Engineer: The target is a bacterial tyrosine--tRNA ligase.

Target sequence: MSLLSRGVEKLYPNETAFNERLVNGPLEIYHGIDPTGRTLHIGHLSILLKLRDLQVAGHKITILIGDFTAMIGDPTDKNATRQNLTKEEVLANCEGYKEQIGRILDLTKTKFVYNSSWLAEMTLTAFINLATEVTTGQLLERDMFVKRLATGQPIYLHEFIYPILQGYDSVVLNTDMEVGGNDQTFNMLIGRTLEKNRGKEKLVLTLKLLTDPSGKKMSKSEGNIVALNDAPDQIYGQVMSWSDEMMPLAFELCTRVAEGEIATILTDHPRDAKMRLAREIVTLIWDESAAKKAEEQFVNLFQTKGVAKELTEIEVKTGDLLMEVLVNNKIVSSKAEYRRLLESKAIKLWLADEVISDPDFKLESDLVVKVGKHRFLKIRVI

Starting binder: MTVDELIEFLRRLGPTPAVLRGALRQLDYDDDDDDDDDARRIFITAILVMLGEDPEEYFRRRR

Folding the sequences together gives this model.
């Protein structure tokens, strides 16, 4: 029941049109990805999860690799300045995309197509004819252009070219619906205009984007974005570094946690909620065993803080008996307790991770001793 | 425990920079009203040194 609601920004033209199309059977659906980097990231995860839901519902999914449009660059990309990719760079970036997408989608039921198959052969005449189908008024309604006009900033003609090419991909594929992030709404709606001129009602499903409401930017250049091929402990650590304000949206977009349960989780301490979020994300990208292991490794790091907090530092002389030092400093209650702990292997050189078994162990150098479960003593030999 | 001793212990756990940054973020929660500032400061210093960041600049910005 969340197919058209969870993570969805808007459905164009409306749900009635979607339901009317369903009468004719499963939809043909596509999502386009320009290979501008070698890895897919958390922003793609949210889209892939929706595509998986649509795939499970019986719809036919096509991934369009924008190998041609990647060389041009989408002006929507904030980091796209002066980044005209070569064909070789685009091919290198595509490597591994199927493996990364396959972590979420069923690849046996997924088609892959490349827009160079039609865009690389487009003539100037064909493009000019295509351009006559879109008015400058429609192009100028784009939010970024509205803001520039209001502030007297220039808009360059080439900024109109990419949306028209993306819209033409819809025409060539002739699918029923395009799915994408809400930052692509303008581009996807150009495709609706072009398809409408050809007698077809294109559906567009726009999805919410994972953002940091605190204002912290998430990007490859900031080094804070989760890649789908990151190791489990890397993913876990990065999620644990996110702001608390990201958690509601991240749970909605990047997990399978039921919406009612999300509300309950978010009433907990922020650390505990974020640990749950990290486990869920690692489980989706990898598996539950990997998530458990990553969490254990993360928690083990905090034992170091406890060691520093609990340390009592005691000065001793070279050759002093550990037993007498522990009894005199009340770390153990008696020599009998010391002997019992020794026999149960509960006395350790903490930093060396070495069990002490000699009842007459002598202190020859600086060390930290762990006694039982929670008792620590730092020893300094003078 | 010295910062250098703590760094050596932490290196044996093998944390990535992402794990270290995650841990640093979690230390901003003062769950237990921890008044052992020396232990916390040592731990944060070790993490920052491992990340190649300046501990003095970090603490100055936060007070």

Analyst: Every structure and binding outcome here is a computer prediction, not a measurement.

Engineer: Does the variant with R12Y and R21Y hold onto the target as well as the starting template?

Analyst: No, it is predicted to hold on far less well. Binder Arg12 has no steady contact and Arg21 only grazes target Ser241. With tyrosines replacing both charges, no reliable pose emerges, a loss those sparse contacts don't explain.

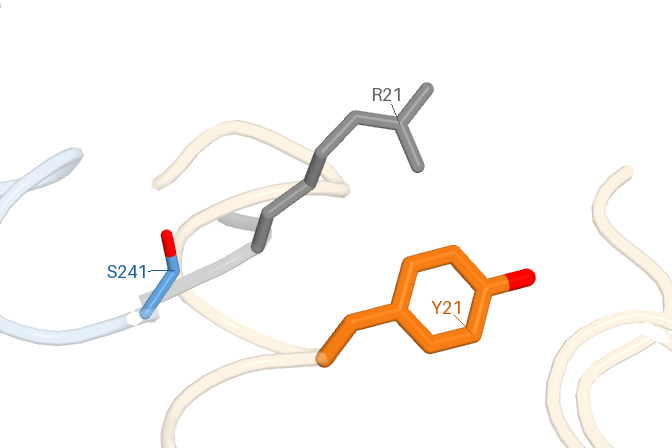
R21Y near target Ser241, overlaid on the template's pose, with the old side chain gray, the new one orange and target residues blue. Each close-up shows one of several predicted models, with close polar atoms joined by dashes; the text counts only contacts that most of the models share.

Engineer: What happens to binding with M1E, G22V, R25K and L27K?

Analyst: Predicted binding drops sharply, again without a dependable pose. Binder Gly22 lies close to target Gly237, Met240, Ser241 and Phe298, where valine may not fit. The edits also alter Arg25's salt-bridging side chain opposite target Asp244, and put charges where Met1 meets target Val307 and Leu27 meets target Lys305. Any of these could contribute.

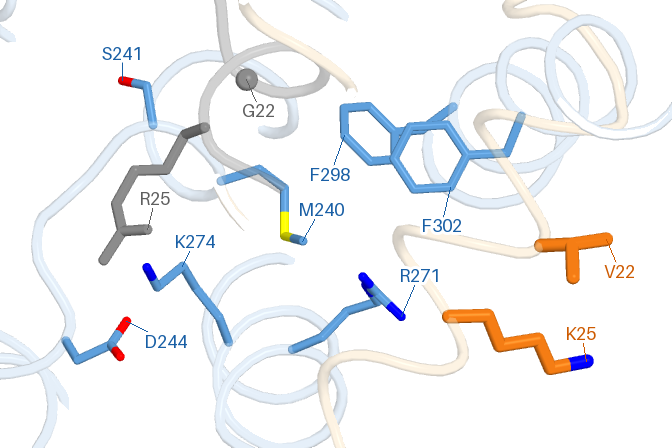
R25K and G22V overlaid on the template's pose, near target Met240, Ser241, Asp244 and Phe298.

Engineer: Is M1F with L27S a neutral change?

Analyst: No, it is predicted to be very detrimental, and the binder's placement is uncertain. Both variants replacing binder Met1 and Leu27 fare badly, so their nonpolar contacts with target Val307 and the Lys305 side chain may matter, though neither is tested alone. The starting design remains the template.

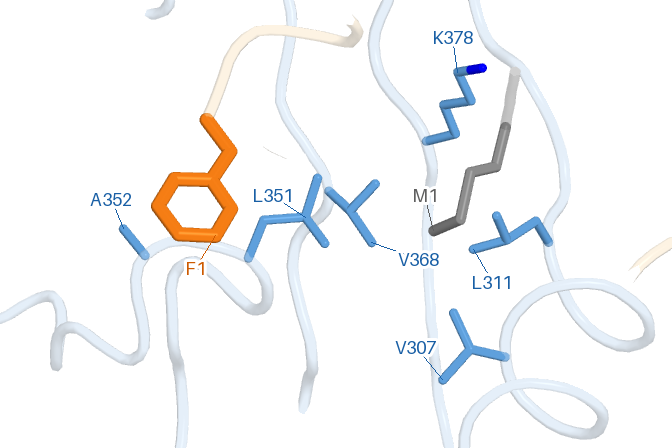
M1F overlaid on the template's pose, near target Val307, Leu311 and Leu351.

Engineer: Do F9I and L13H make this a weaker binder?

Analyst: No, a stronger one in the predictions, so both enter the template. In the binder's first helix, Ile9 only brushes target Thr304 and Val307, whereas Phe9 rests against Thr304. His13 keeps leucine's contact with target Leu301 and adds Asn300. A polar ring may suit that partly polar spot, but the credit belongs to the pair.

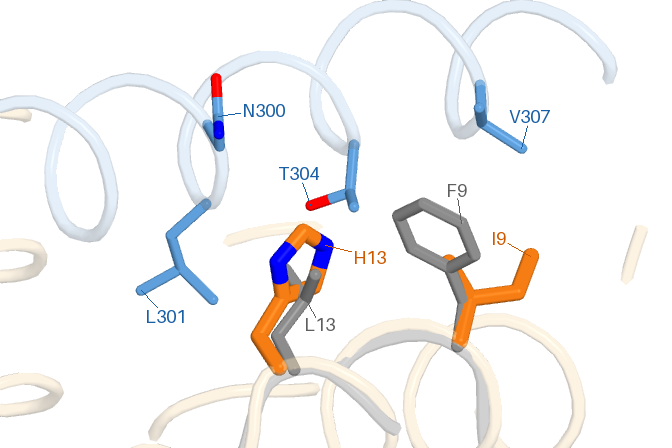
L13H and F9I beside target Asn300, Leu301, Thr304 and Val307, with the old binder overlaid on the new pose.

Engineer: Would I regret ordering T2N, A18S, L20M and R41V together?

Analyst: Probably; predicted binding gets worse. Binder Ala18 touches target Gln234 and Gln238, but serine keeps only Gln238, and nearby binder Thr16 loses its hydrogen bond to Gln234. Asn2 and Met20 give up their predecessors' faint contacts, while Val41 still meets target Trp350. Loosening around Gln234 is a plausible cause, and the template stays.

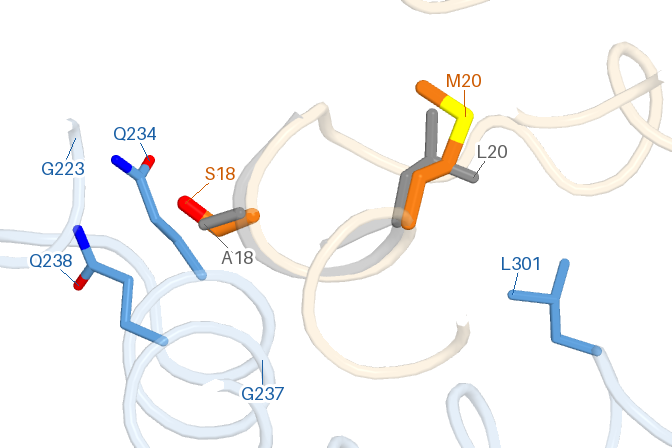
A18S and L20M with target Gln234, Gln238 and Leu301.

Engineer: Compared with the template, does Q26F improve binding?

Analyst: Yes, predicted binding improves, and this lone edit is carried forward. Gln26, in the binder's second helix, hydrogen-bonds to the target's Met240 backbone in largely nonpolar surroundings. Phenylalanine gives that up and nestles among target Met240, Arg271, Met275 and Phe298. Filling this hydrophobic pocket apparently outweighs both the lost hydrogen bonding and the loss of binder Arg25's salt bridge to target Asp244.

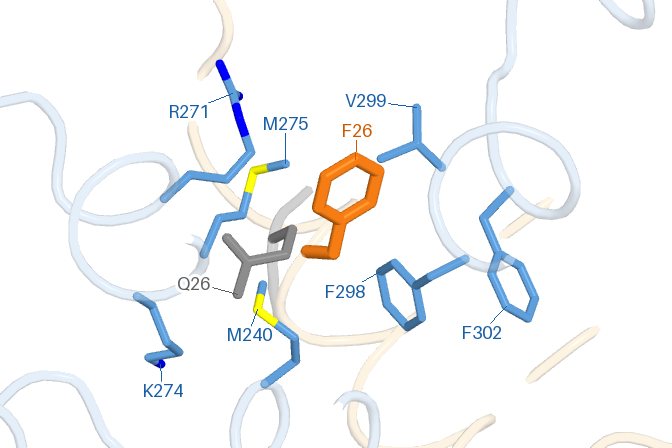
Q26F among target Met240, Arg271, Met275 and Phe298.

Engineer: Does a variant with R25H, Y29D, D36H and I42Y hold on as well as before?

Analyst: No, it is expected to hold on less well, so the template stands. Binder Tyr29 hydrogen-bonds to target Asp244 and Lys274 and lies along His269, Pro270 and Arg271. The shorter aspartate loses those bonds and hardly reaches the rest. His25 keeps only target Ser241, and His36 has no steady partner. Tyr42 gains target Leu311, Trp350 and Phe376, apparently too little to compensate.

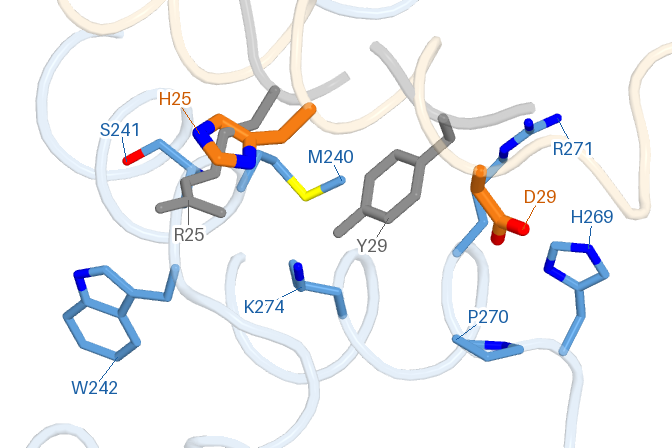
R25H and Y29D near target Ser241, His269, Pro270, Arg271 and Lys274.

Engineer: Suppose L6M and F43K go in. What happens to binding?

Analyst: Predicted binding stays about level, and neither is kept. Phe43, in the binder's third helix, rests on target Phe302, Gln303 and Thr304. Lysine keeps Phe302 and hydrogen-bonds to the target backbone at Leu301 and Gln303, perhaps offsetting the missing ring. Binder Met6 just reaches target Leu301, and the pose shifts.

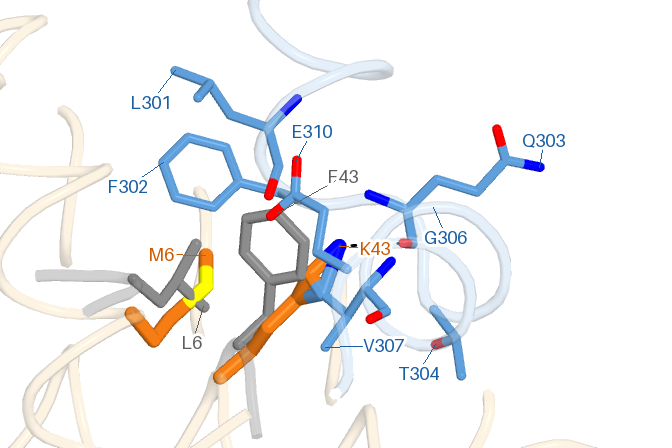
F43K and L6M near target Leu301, Phe302, Gln303 and Thr304.

Engineer: Are T16S and F43L neutral for binding?

Analyst: Yes, roughly neutral as modelled, leaving the template unchanged. Binder Ser16 retains threonine's hydrogen bond to target Gln234, with less surface contact. Leu43 keeps target Phe302 and trades Gln303 and Thr304 for Val307. An aromatic ring seems optional there in this template.

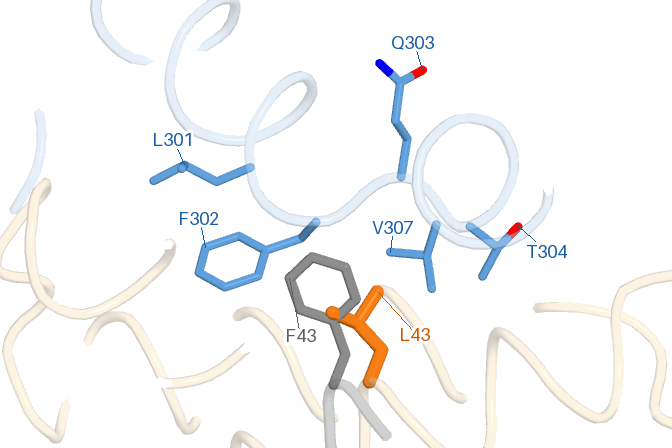
F43L with target Phe302, Gln303, Thr304 and Val307.

Engineer: Do A23L and F26M weaken the binder?

Analyst: No, computed binding is about unchanged, and the template stays. Binder Leu23 adds target Leu301 to alanine's contacts with Phe298 and Phe302. Met26 keeps target Arg271 and Phe298 and touches Phe302, but loses Met240 and Met275. A gain at one position may cancel a loss at the other.

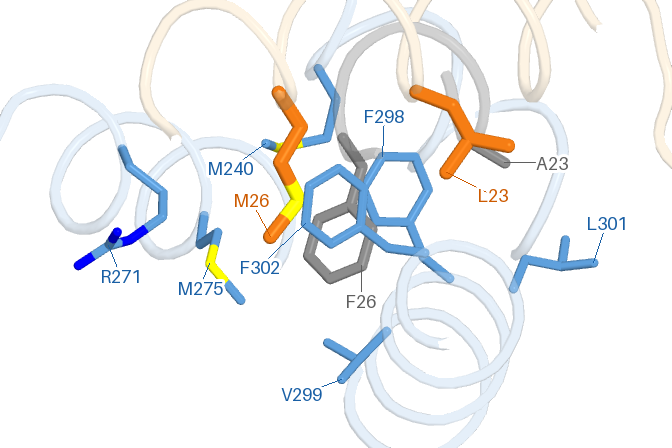
F26M and A23L among target Met240, Met275, Phe298, Leu301 and Phe302.

Engineer: Would I regret ordering L10I, R12E, A23L and D30E?

Analyst: No, predicted binding improves, and all four join the template. Binder Leu23 again spans target Phe298, Leu301 and Phe302, now with Phe26 retained. Glu30 reaches target Phe302 in place of Asp30's backbone hydrogen bond to His269. Ile10 keeps target Leu301 but loses Phe302, and position 12 still has no steady contact. Fuller coverage of the hydrophobic patch may help, though no edit is isolated.

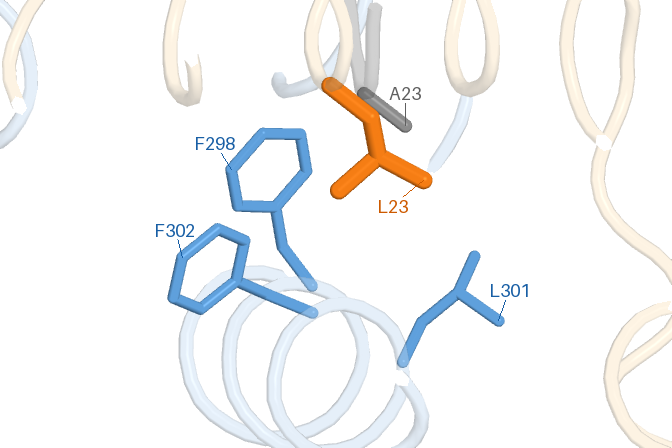
A23L against target Phe298, Leu301 and Phe302.

Engineer: Do F26W and F43K improve on the template?

Analyst: No, predicted binding declines steeply, so neither is kept. Binder Trp26 gains target Val299 but loses Met275 and Phe302, while Lys43 keeps Phe302 and loses Lys305. The pose shifts, and binder Ile10 and Pro15 leave target Leu301. F43K is tolerated alongside L6M in an earlier template, so I suspect tryptophan is too bulky for the pocket.

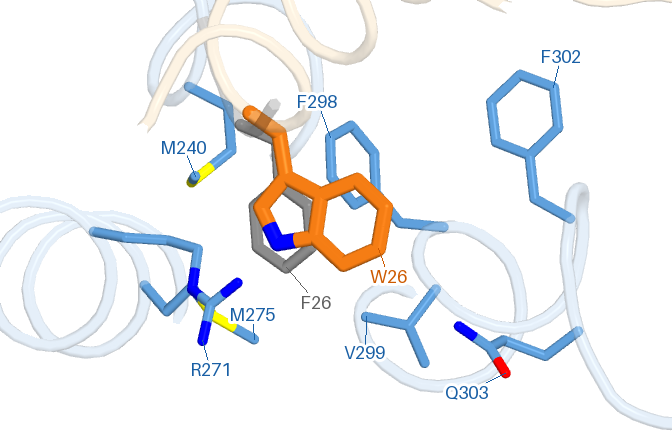
F26W among target Met240, Met275, Phe298 and Val299, with the old binder overlaid on the new pose.

Engineer: With R21S, E30Y, A39I and F43W, does the binder hold on as well?

Analyst: No, its predicted hold is far weaker, and the template stands. Binder Ala39 sits against target Ala308 and Lys309, whereas isoleucine only skims Lys309 and Leu311. Trp43 swaps target Lys305 for Leu301, which binder Ile10 and His13 lose. Tyr30 trades target Phe302 for Arg271, and Ser21 remains marginal. The added bulk may pry the binder's first helix away.

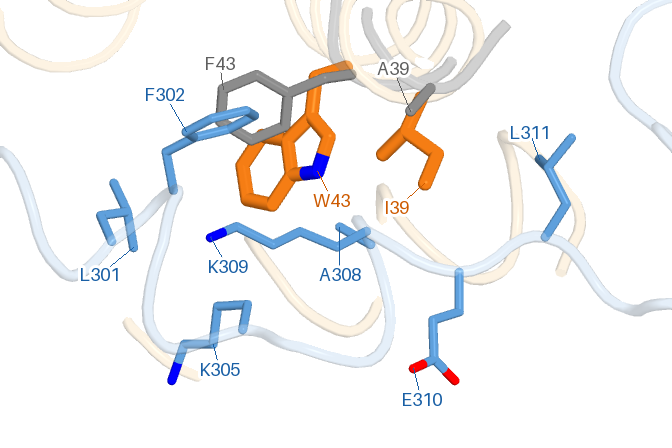
F43W and A39I near target Leu301, Phe302, Ala308 and Lys309.

Engineer: What happens to binding with L23F and D38E?

Analyst: It falls a long way in the predictions, so the template stays. Binder Phe23 touches target Phe298 and Leu301 but loses Phe302. Binder Ile10 and Pro15 lose target Leu301, and Val19 loses Phe298. Glu38 drops aspartate's light contacts around target Trp350. Since alanine and leucine both fit at 23, the rigid ring may be crowding its neighbors off the patch.

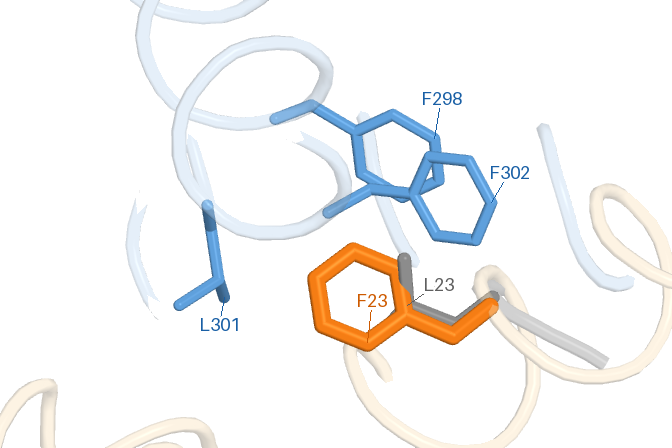
L23F with target Phe298, Leu301 and Phe302, with the old binder overlaid on the new pose.

Engineer: Is L6M with T16S a neutral change?

Analyst: No, it is predicted to be beneficial, and both are carried forward. Binder Met6 settles against target Ala308, which leucine only brushes. Ser16 touches target Gln234 without threonine's hydrogen bond, and binder Leu27 gains contact with target Lys305. Each edit also appears in an earlier neutral variant, so the benefit may depend on their pairing or on the newer template.

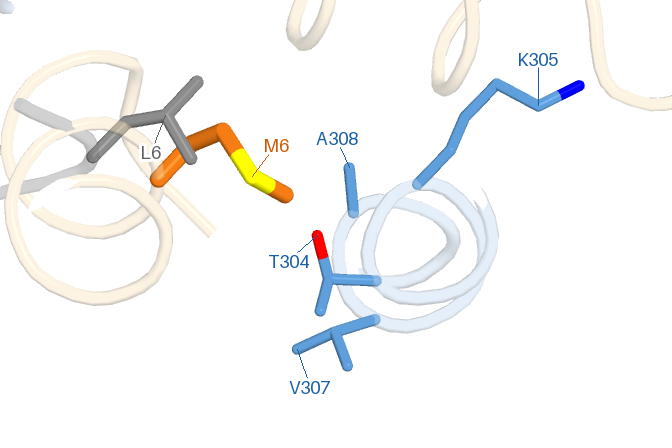
L6M near target Thr304, Lys305, Val307 and Ala308.

Engineer: Which design is best overall?

Analyst: This latest template, with L6M, F9I, L10I, R12E, L13H, T16S, A23L, Q26F and D30E. It is predicted to bind far better than the start, with a confidently modelled interface.

Final binder: MTVDEMIEIIREHGPSPAVLRGLLRFLDYEDDDDDDDDARRIFITAILVMLGEDPEEYFRRRR

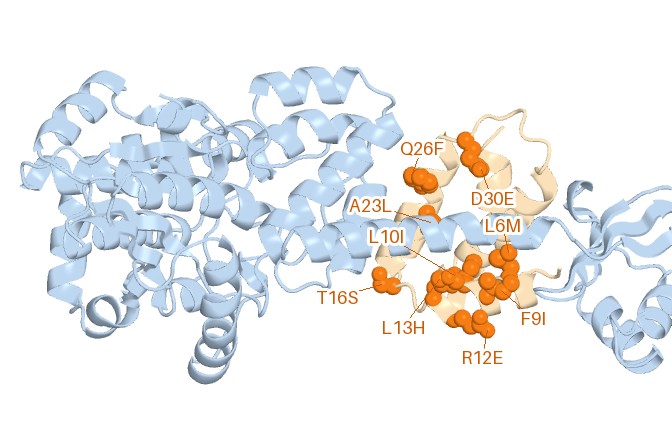
The whole final complex, with the target pale blue, the binder pale orange and side chains that differ from the start as orange spheres.

Engineer: What does this target want from a binder?

Analyst: The predictions favor well-fitted hydrophobic side chains on the binder's second helix. The clearest case is Phe26, in the pocket formed by target Met240, Arg271, Met275, Phe298 and Phe302. Beside it, binder Leu23 covers target Phe298, Leu301 and Phe302, while binder Ile10, His13 and Pro15 gather around target Leu301.

Around that core, they favor keeping binder Tyr29 for its hydrogen bonds to target Asp244 and Lys274, small residues at 18, 22 and 39, and nonpolar contacts from Met1, Met6 and Leu27. Acidic binder Glu30 and Asp36 pair with target Lys305 and Lys309. These preferences are less certain, because they come from combined edits.

Binder position 43 can tolerate leucine or lysine, each still touching target Phe302. What the predictions disfavor is excess bulk: variants with Trp26, Phe23, or Trp43 with Ile39 all lose contacts to target Leu301 and are expected to bind far worse.